# A two-helix minibinder against an Acinetobacter DUF4105 domain-containing protein

The starting design was a 64-residue minibinder that laid two helices against a DUF4105 domain-containing protein from Acinetobacter.

Target sequence, possibly a single domain of the protein: MSKTIRTVPFESDPQYQVPIGLYQISLLIGSSYGDGEHESPYGHTAVAIFTENKDVPVIVYDFGRYGKTYSEELGLGITLNGASSPRGEGILRLWWSFSRYIQGENACGYGTSKTRTTYEYIYYVQPQSVLNIMNFFKKLTDQGIRLNTSDIRTTYKLVDPYFALGPNCTTLSLNAMNVGLRNFTKNSSKYIDSTKVLGRMLSTAMKAKYQEPNYLYLPDNLKDYLESQDVAIKVNVKKFYHSKNQPKLPSERMRR

Starting binder sequence: SAEKRRKLRILRGLYRDFKVEFKELIIKIRKTGSPAKRRKYIKELRQVRLAMILAPQQIRKVAA

Modelled complex:
Amino acid sequence: MSKTIRTVPFESDPQYQVPIGLYQISLLIGSSYGDGEHESPYGHTAVAIFTENKDVPVIVYDFGRYGKTYSEELGLGITLNGASSPRGEGILRLWWSFSRYIQGENACGYGTSKTRTTYEYIYYVQPQSVLNIMNFFKKLTDQGIRLNTSDIRTTYKLVDPYFALGPNCTTLSLNAMNVGLRNFTKNSSKYIDSTKVLGRMLSTAMKAKYQEPNYLYLPDNLKDYLESQDVAIKVNVKKFYHSKNQPKLPSERMRR
Amino acid sequence: SAEKRRKLRILRGLYRDFKVEFKELIIKIRKTGSPAKRRKYIKELRQVRLAMILAPQQIRKVAA
Repeated sequence: MSKTIRTVPFESDPQYQVPIGLYQISLLIGSSYGDGEHESPYGHTAVAIFTENKDVPVIVYDFGRYGKTYSEELGLGITLNGASSPRGEGILRLWWSFSRYIQGENACGYGTSKTRTTYEYIYYVQPQSVLNIMNFFKKLTDQGIRLNTSDIRTTYKLVDPYFALGPNCTTLSLNAMNVGLRNFTKNSSKYIDSTKVLGRMLSTAMKAKYQEPNYLYLPDNLKDYLESQDVAIKVNVKKFYHSKNQPKLPSERMRR
Repeated sequence: SAEKRRKLRILRGLYRDFKVEFKELIIKIRKTGSPAKRRKYIKELRQVRLAMILAPQQIRKVAA
């Protein structure tokens, strides 16, 4: 019994037990929130890979508009009360700490009492799936520009810019998951159609302007899809909340 | 309902994003010296304007 499961190395966070011969991949979905000044109306999506390497026990990949926004490029300077341009430099972040990723994505430490819940969808996969996903991200970083390196995370400016309707945090994460897991989005078709939220007229207008992608691009729609799955491709759904006792993050841009 | 509130949050976020893009396009139109780029930005501005008209309509429909 105990010989069929191993504990994945992890910093001070909860230990993960993984079947021998398999690896853990987690799809992380941060819930949406909004209170005017600090808003995340869409939520957030990231991919976590847990390794057996004691020096790099976890890598969390997330993609967002964490660089220069289109507004800033135009010389407008700052965003308007956290309402950044829907477009900007696409920044891929490689987080070397799961708990620090959760701290960064749960917004309560930014002077509000609001918290974001992060949901973890856990998949146990063959080693090749991990290699395929890591290679997917490596190709993006090889073509990109490394911006910053610290003990908490490394950031890259990717060739492709960020856009709220894609490429965004959700579309990039799904591309990674599809590379690693066969048929990951097989049953997602009814969650791709945005007319349930946007209605027919607005959806048509947005397809004409933005060429709305054929993939799930909203984190909340992705969460709805994952919750609807009858197939046991997810083992656990865990919830993480902001901890007020975590060390402060290094100075960084607010989410834009 | 929770689903209704979620839909409204998404729609209001999109509407805000459209408003920001509209302002950005106005600036680009004013700043560019390229007639070809100006024509492109004006076309994009018209498309964003349509989205800005439709988003409040959809918000009202969902809120009802």

Helix 1 supplied most of the interface. At its beginning, binder R6 faced the target's acidic D220 and D224. In the middle, binder I10, G13, L14 and D17 gathered around target Y42, while binder E21 paired with target R87 and K209. At the far end, binder E24, I27 and K28 met the target stretch from Y70 to L76. Helix 2 ran back along the target's largely helical segment from V197 to K209.

All structures and outcomes described here reflect how a computational model saw the interface, and none was measured in a laboratory. Each candidate was made from the current lead, initially the starting design, and compared with it.

## Along helix 1

The first candidate, K7Y+L14F, performed on a par with the starting design in silico. Binder K7 had hydrogen-bonded to the backbone of target K196, whereas the tyrosine rested against K196 and V197. Binder F14 kept the leucine's contacts with target Y42 and L165 and also reached L198, M206, L216 and L218. The wider hydrophobic contact brought no net benefit in this pairing, and neither mutation was kept.

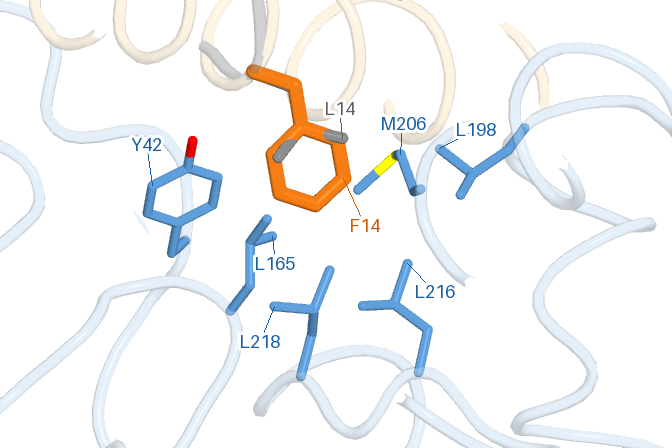
L14F among target Y42, L165, L198, M206, L216 and L218, with the old side chain in gray, the new one in orange and target residues in blue. Dashes in these pictures mark polar contacts in a single prediction; only those that persist from model to model count as bonds in the text.

R6H left predicted binding essentially unchanged. The arginine had touched target D220, hydrogen-bonded to N221 and formed a salt bridge with D224. The shorter histidine reached only D220, to which it hydrogen-bonded. The salt bridge therefore appeared dispensable, although R6 stayed in the lead.

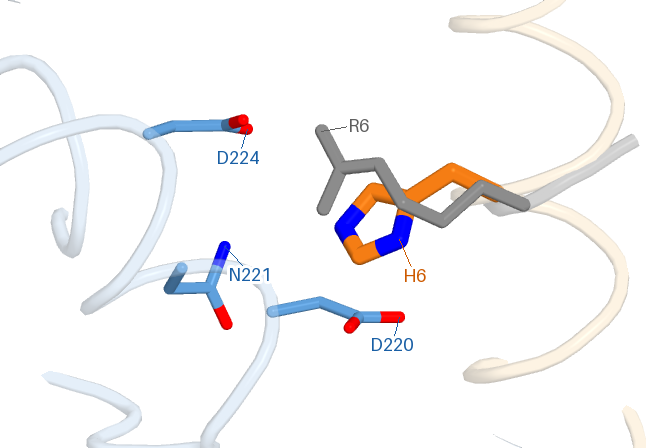
R6H beside target D220, N221 and D224.

I27V+K28L outperformed the starting design in silico and became the current lead. The smaller valine let go of target L74 but stayed against L76, while binder L28 kept the lysine's contact with target L74 and added Y70. A leucine plausibly suited this aromatic and aliphatic patch better than a charged side chain, though neither mutation was tested alone.

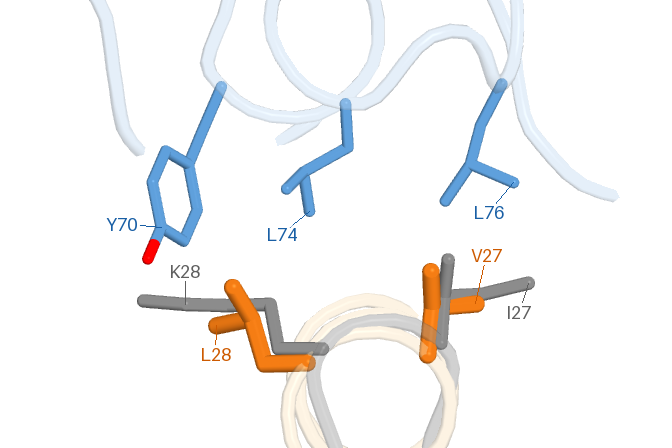
I27V+K28L with target Y70, L74 and L76.

## The Y42 loop and the target helix around M206

G13Y+E44D was a poorer predicted binder than the current lead. The backbone of binder G13 had hydrogen-bonded to target Y42; the new tyrosine instead lay against target E39 and P41 and bonded to the E39 backbone. Binder D44 kept the salt bridge to target K209 and added links to R87 and Y70. Elsewhere, binder R6 and R9 lost polar contacts. Glycine may have let the helix sit closer to the loop, but the two mutations could not be separated.

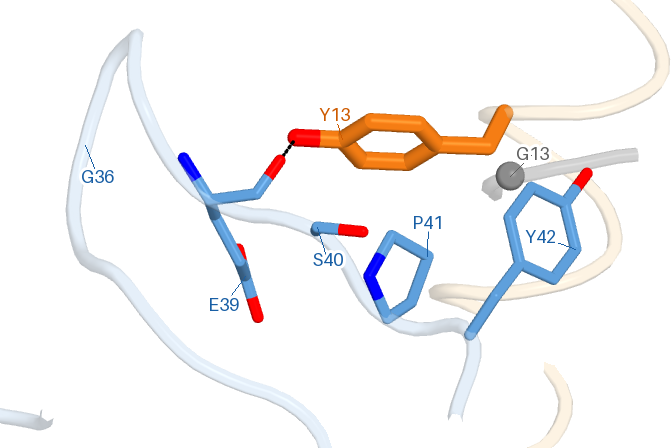
G13Y next to target G36, E39, S40, P41 and Y42.

R9E+I10L produced a predicted loss. Binder R9 had lain across target S32, E39 and P41 and formed a salt bridge with D220, while the glutamate only hydrogen-bonded to S32 and the G34 backbone. Binder L10 kept the isoleucine's contacts with target V197 and L218 and added Y42, yet the backbone bonds from binder G13 and L14 to Y42 disappeared. Either charge reversal near acidic residues or a shift around Y42 could have been responsible.

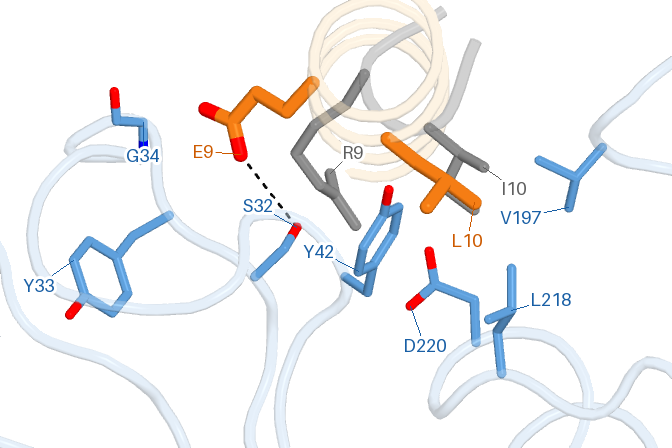
R9E+I10L with target S32, G34, Y42, V197, L218 and D220.

L50P+A51F came out level with the current lead in silico and was not kept. Proline touched target A205 as leucine had. Binder A51 had only grazed target L202, whereas phenylalanine reached L165, L202 and M206. Binder F18 moved off target M206, and binder E21 lost its hydrogen bond to target Y210. These changes, or the strain of proline in a helix, may have offset the added packing.

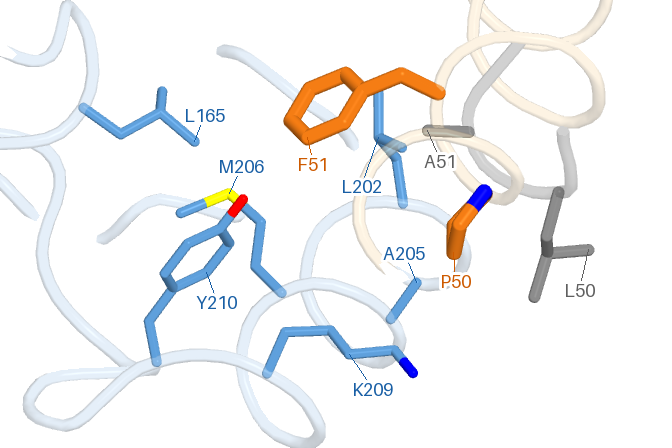
L50P+A51F facing target L165, L202, A205, M206, K209 and Y210.

## The S71 site and the binder's outer surface

R16W+E24S underperformed in silico. Binder R16 had hydrogen-bonded to the backbone of target E37 and E39, while tryptophan lay against L80 and N81 instead. Binder E24 had rested on target Y70 and L74 and bonded to S85 and to both the side chain and backbone of S71. Serine retained only a bond to the S71 side chain. Both mutations removed polar contacts, so either could have contributed.

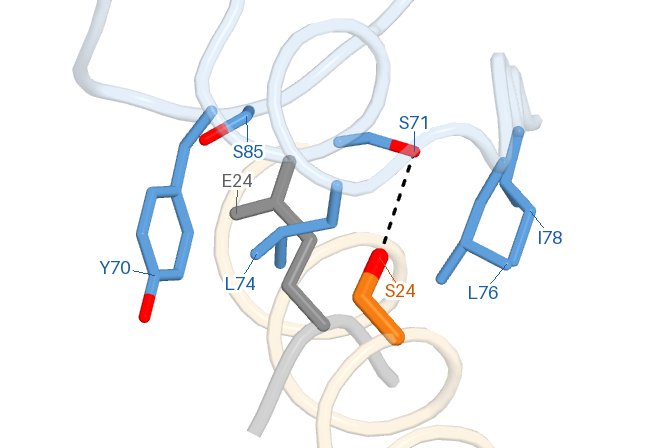
E24S near target Y70, S71, L74 and S85.

A36R+P56L gave a predicted gain and became the current lead. Neither helix 2 position made a lasting contact with the target before or after, and binder Q47 and L50 lost contacts with target A208 and A205, respectively. The contacts thus did not explain the result. Replacing a proline may have steadied the helix, but no candidate isolated that effect.

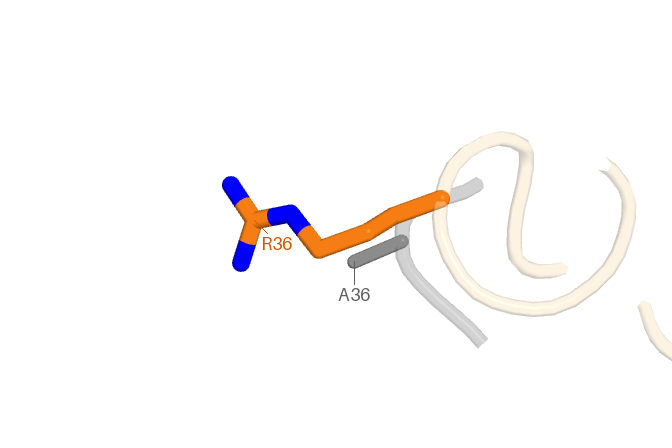
A36R, with no target residue near enough to be drawn.

## The acidic patch and the contact face of helix 2

R6D+A55P was a far poorer predicted binder. Aspartate gave up the arginine's salt bridge to target D224 and placed a negative charge near D220. Binder P55 sat against target L202, which the alanine had only brushed. Since histidine at position 6 had shed the same bridge without penalty, the likelier causes were charge repulsion, a proline disturbing helix 2, or both.

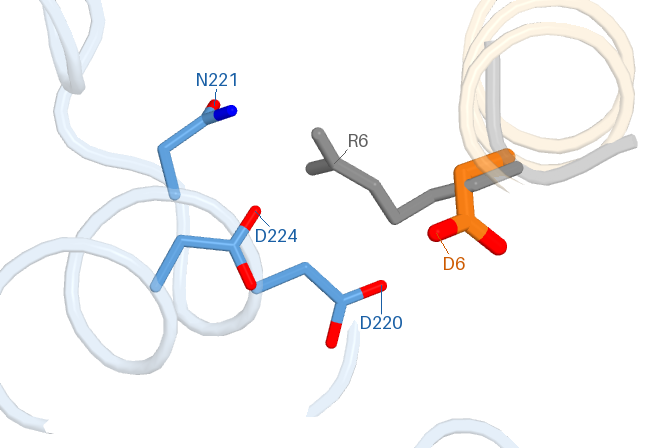
R6D beside target D220, N221 and D224.

V27I+L54V underperformed the current lead in silico. Binder position 27 still touched target L76, position 54 still touched target M201 and L202, and binder A55 gained contact with L202, so the contacts offered little explanation. Both new residues branch at the beta carbon, but only at position 54 was that feature new, and it tends to suit helices less well than leucine does. Undoing the earlier I27V may also have mattered.

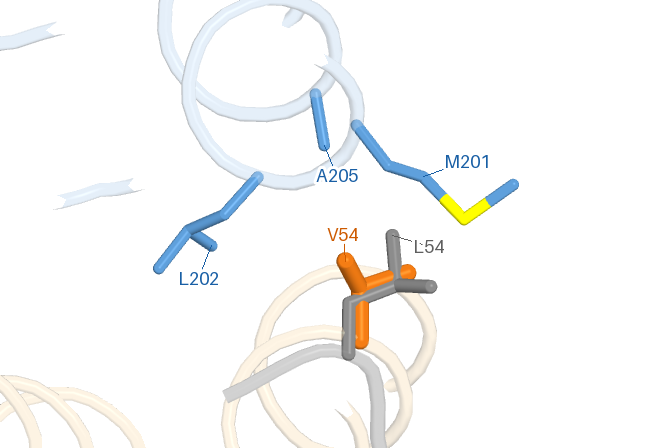
L54V against target M201, L202 and A205.

A51L was a better predicted binder and became the current lead. Where alanine had scarcely reached target L202, leucine settled against A205, M206, K209 and Y210. As the only mutation, it earned the credit, probably by filling a largely nonpolar space between the helices. The predicted gain came despite the loss of the salt bridge from binder E21 to target K209. Phenylalanine had reached a partly different set of residues, but its pairing with L50P prevented a clean comparison.

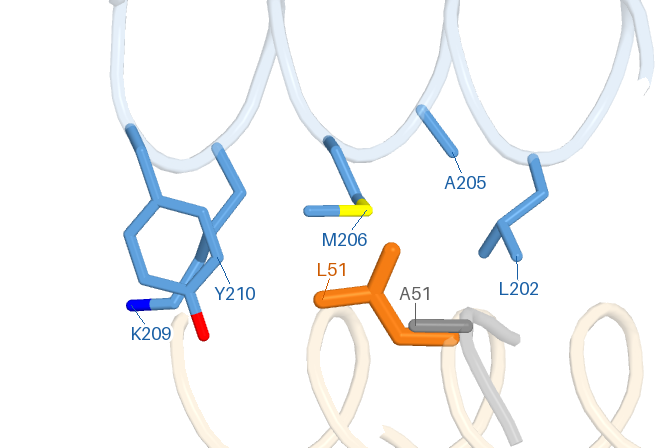
A51L among target L202, A205, M206, K209 and Y210.

## The nonpolar pocket and polar contacts of helix 1

L14F+E24R led to a predicted loss. Binder F14 again spread widely, extending from the leucine's contact with target M206 to Y42, L165, L198 and L218. Binder R24 lost the glutamate's hydrogen bonds to target S71 and S85 and brought a positive charge close to R87. Because L14F had been tolerated in an earlier pairing, E24R was the likelier cause.

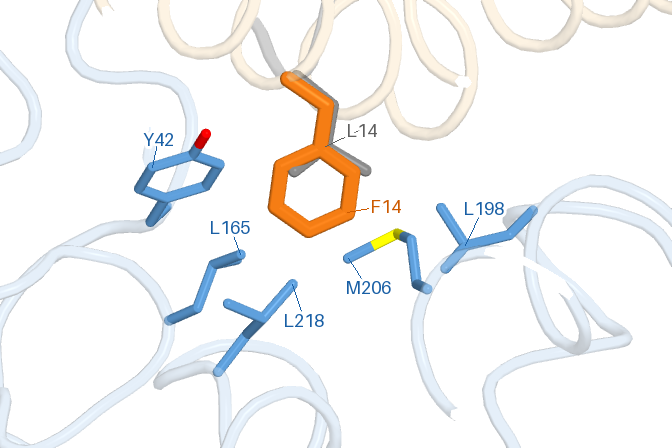
L14F surrounded by target Y42, L165, L198, M206 and L218.

R6Y made no appreciable difference in silico and was not carried forward. The ring lay along target L218, P219 and D220, replacing the arginine's polar links to N221 and D224. As with histidine, the position seemed able to trade one kind of contact for another.

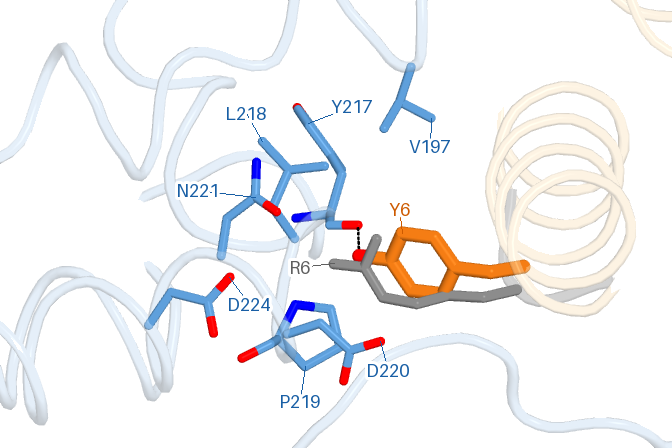
R6Y with target L218, P219, D220, N221 and D224.

D17Y+E21D yielded a poorer predicted binder. Binder Y17 stayed against target Y42 and P86 and added A164, but hydrogen-bonded to R65 where the aspartate had bonded to Y42. Binder D21 kept the salt bridge to target R87 and the hydrogen bond to Y210, but no longer lay against that tyrosine. Binder R9 and R16 also lost bonds to target S32 and E39, respectively. The original acids may have seated the helix better, though their separate roles remained unresolved.

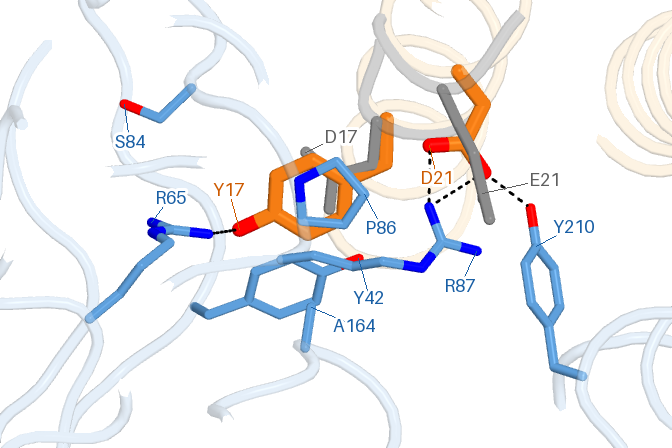
D17Y+E21D with target Y42, R65, P86, R87, A164 and Y210.

## The K196–K209 segment and the S71 and S85 pair

K7W+L54I underperformed in silico. Tryptophan exchanged the lysine's hydrogen bond to the backbone of target K196 for contact with V197. Binder I54 touched target M201 and L202 just as leucine had. Tyrosine at position 7 had given up the same bond without a net penalty, and L54V had also appeared in a predicted loss. That pointed tentatively to beta branching at position 54.

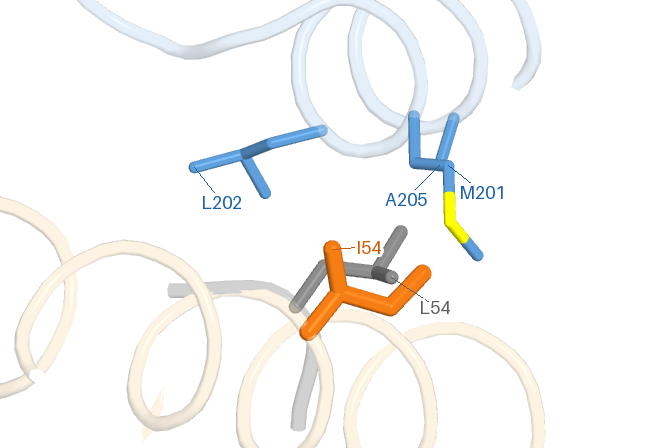
L54I against target M201, L202 and A205.

E24Q caused a large predicted loss. Glutamine is nearly the same size as glutamate and kept target Y70 and S85, but it lost L74 and the hydrogen bonds to S71. Bonds from binder E21 to target Y210 and from binder K31 to the backbone of target L74 also vanished. The site probably favored a carboxylate, which accepts hydrogen bonds at both oxygens. That reading fitted the serine and arginine candidates too, though it did not explain why those paired changes cost less.

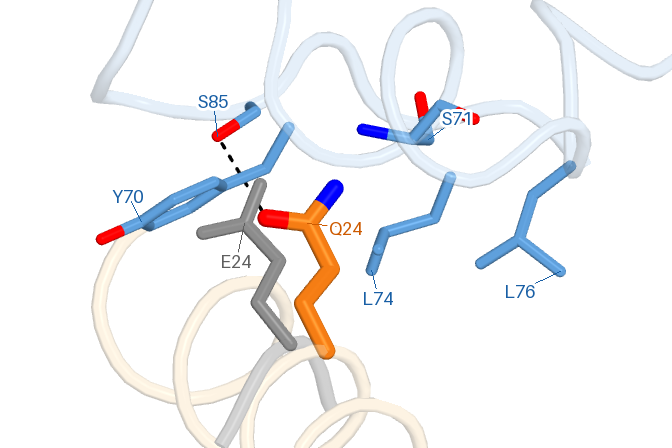
E24Q near target Y70, S71, L74, L76 and S85.

L14M+Q47Y was a poorer predicted binder than the current lead. Methionine kept the leucine's contact with target M206 and also lay against Y42, L165 and L198. Binder Y47 stayed on target K209, as glutamine had, and added a hydrogen bond to the A205 backbone. However, binder R6, F18 and E44 lost their respective links to target N221, Y210 and K209. The local additions may have come at the expense of the wider fit.

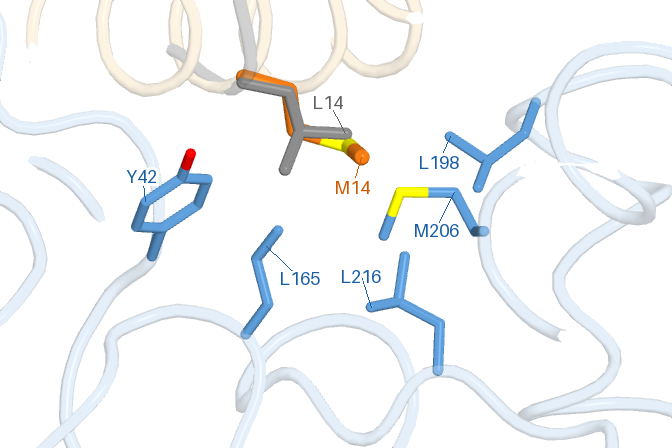
L14M among target Y42, L165, L198, M206 and L216.

## The whole interface

The best design carried I27V+K28L+A36R+A51L+P56L. It was a far better predicted binder than the starting design, and its interface was modelled with confidence.

Final binder sequence: SAEKRRKLRILRGLYRDFKVEFKELIVLIRKTGSPRKRRKYIKELRQVRLLMILALQQIRKVAA

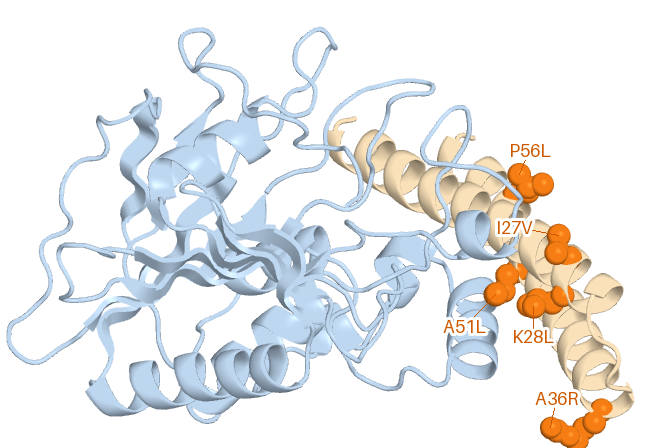
The final complex, with the target in pale blue, the binder in pale orange and side chains that differ from the start as orange spheres.

The predictions most clearly favored glutamate at binder position 24, bonding to target S71 and S85, and leucine at position 51, filling the space beside target A205, M206, K209 and Y210. Evidence from paired mutations also favored binder V27 and L28 on the target's Y70–L76 patch, binder L54 against target M201 and L202, and binder R36 and L56 away from the interface. Along helix 1, the preferred designs kept R9 and R16 for polar contacts with the target's loops, a nonpolar I10, a small G13 and an acidic D17 beside target Y42, and E21 between target R87 and Y210.

Binder position 6 accepted arginine, histidine or tyrosine, and larger side chains at position 14 brought no predicted gain in the pairings tried. The predictions argued most directly against replacing E24, even with glutamine. More tentatively, they disfavored acids at binder positions 6 and 9 near target D220, bulk at position 13, beta branching at position 54 and proline at position 55.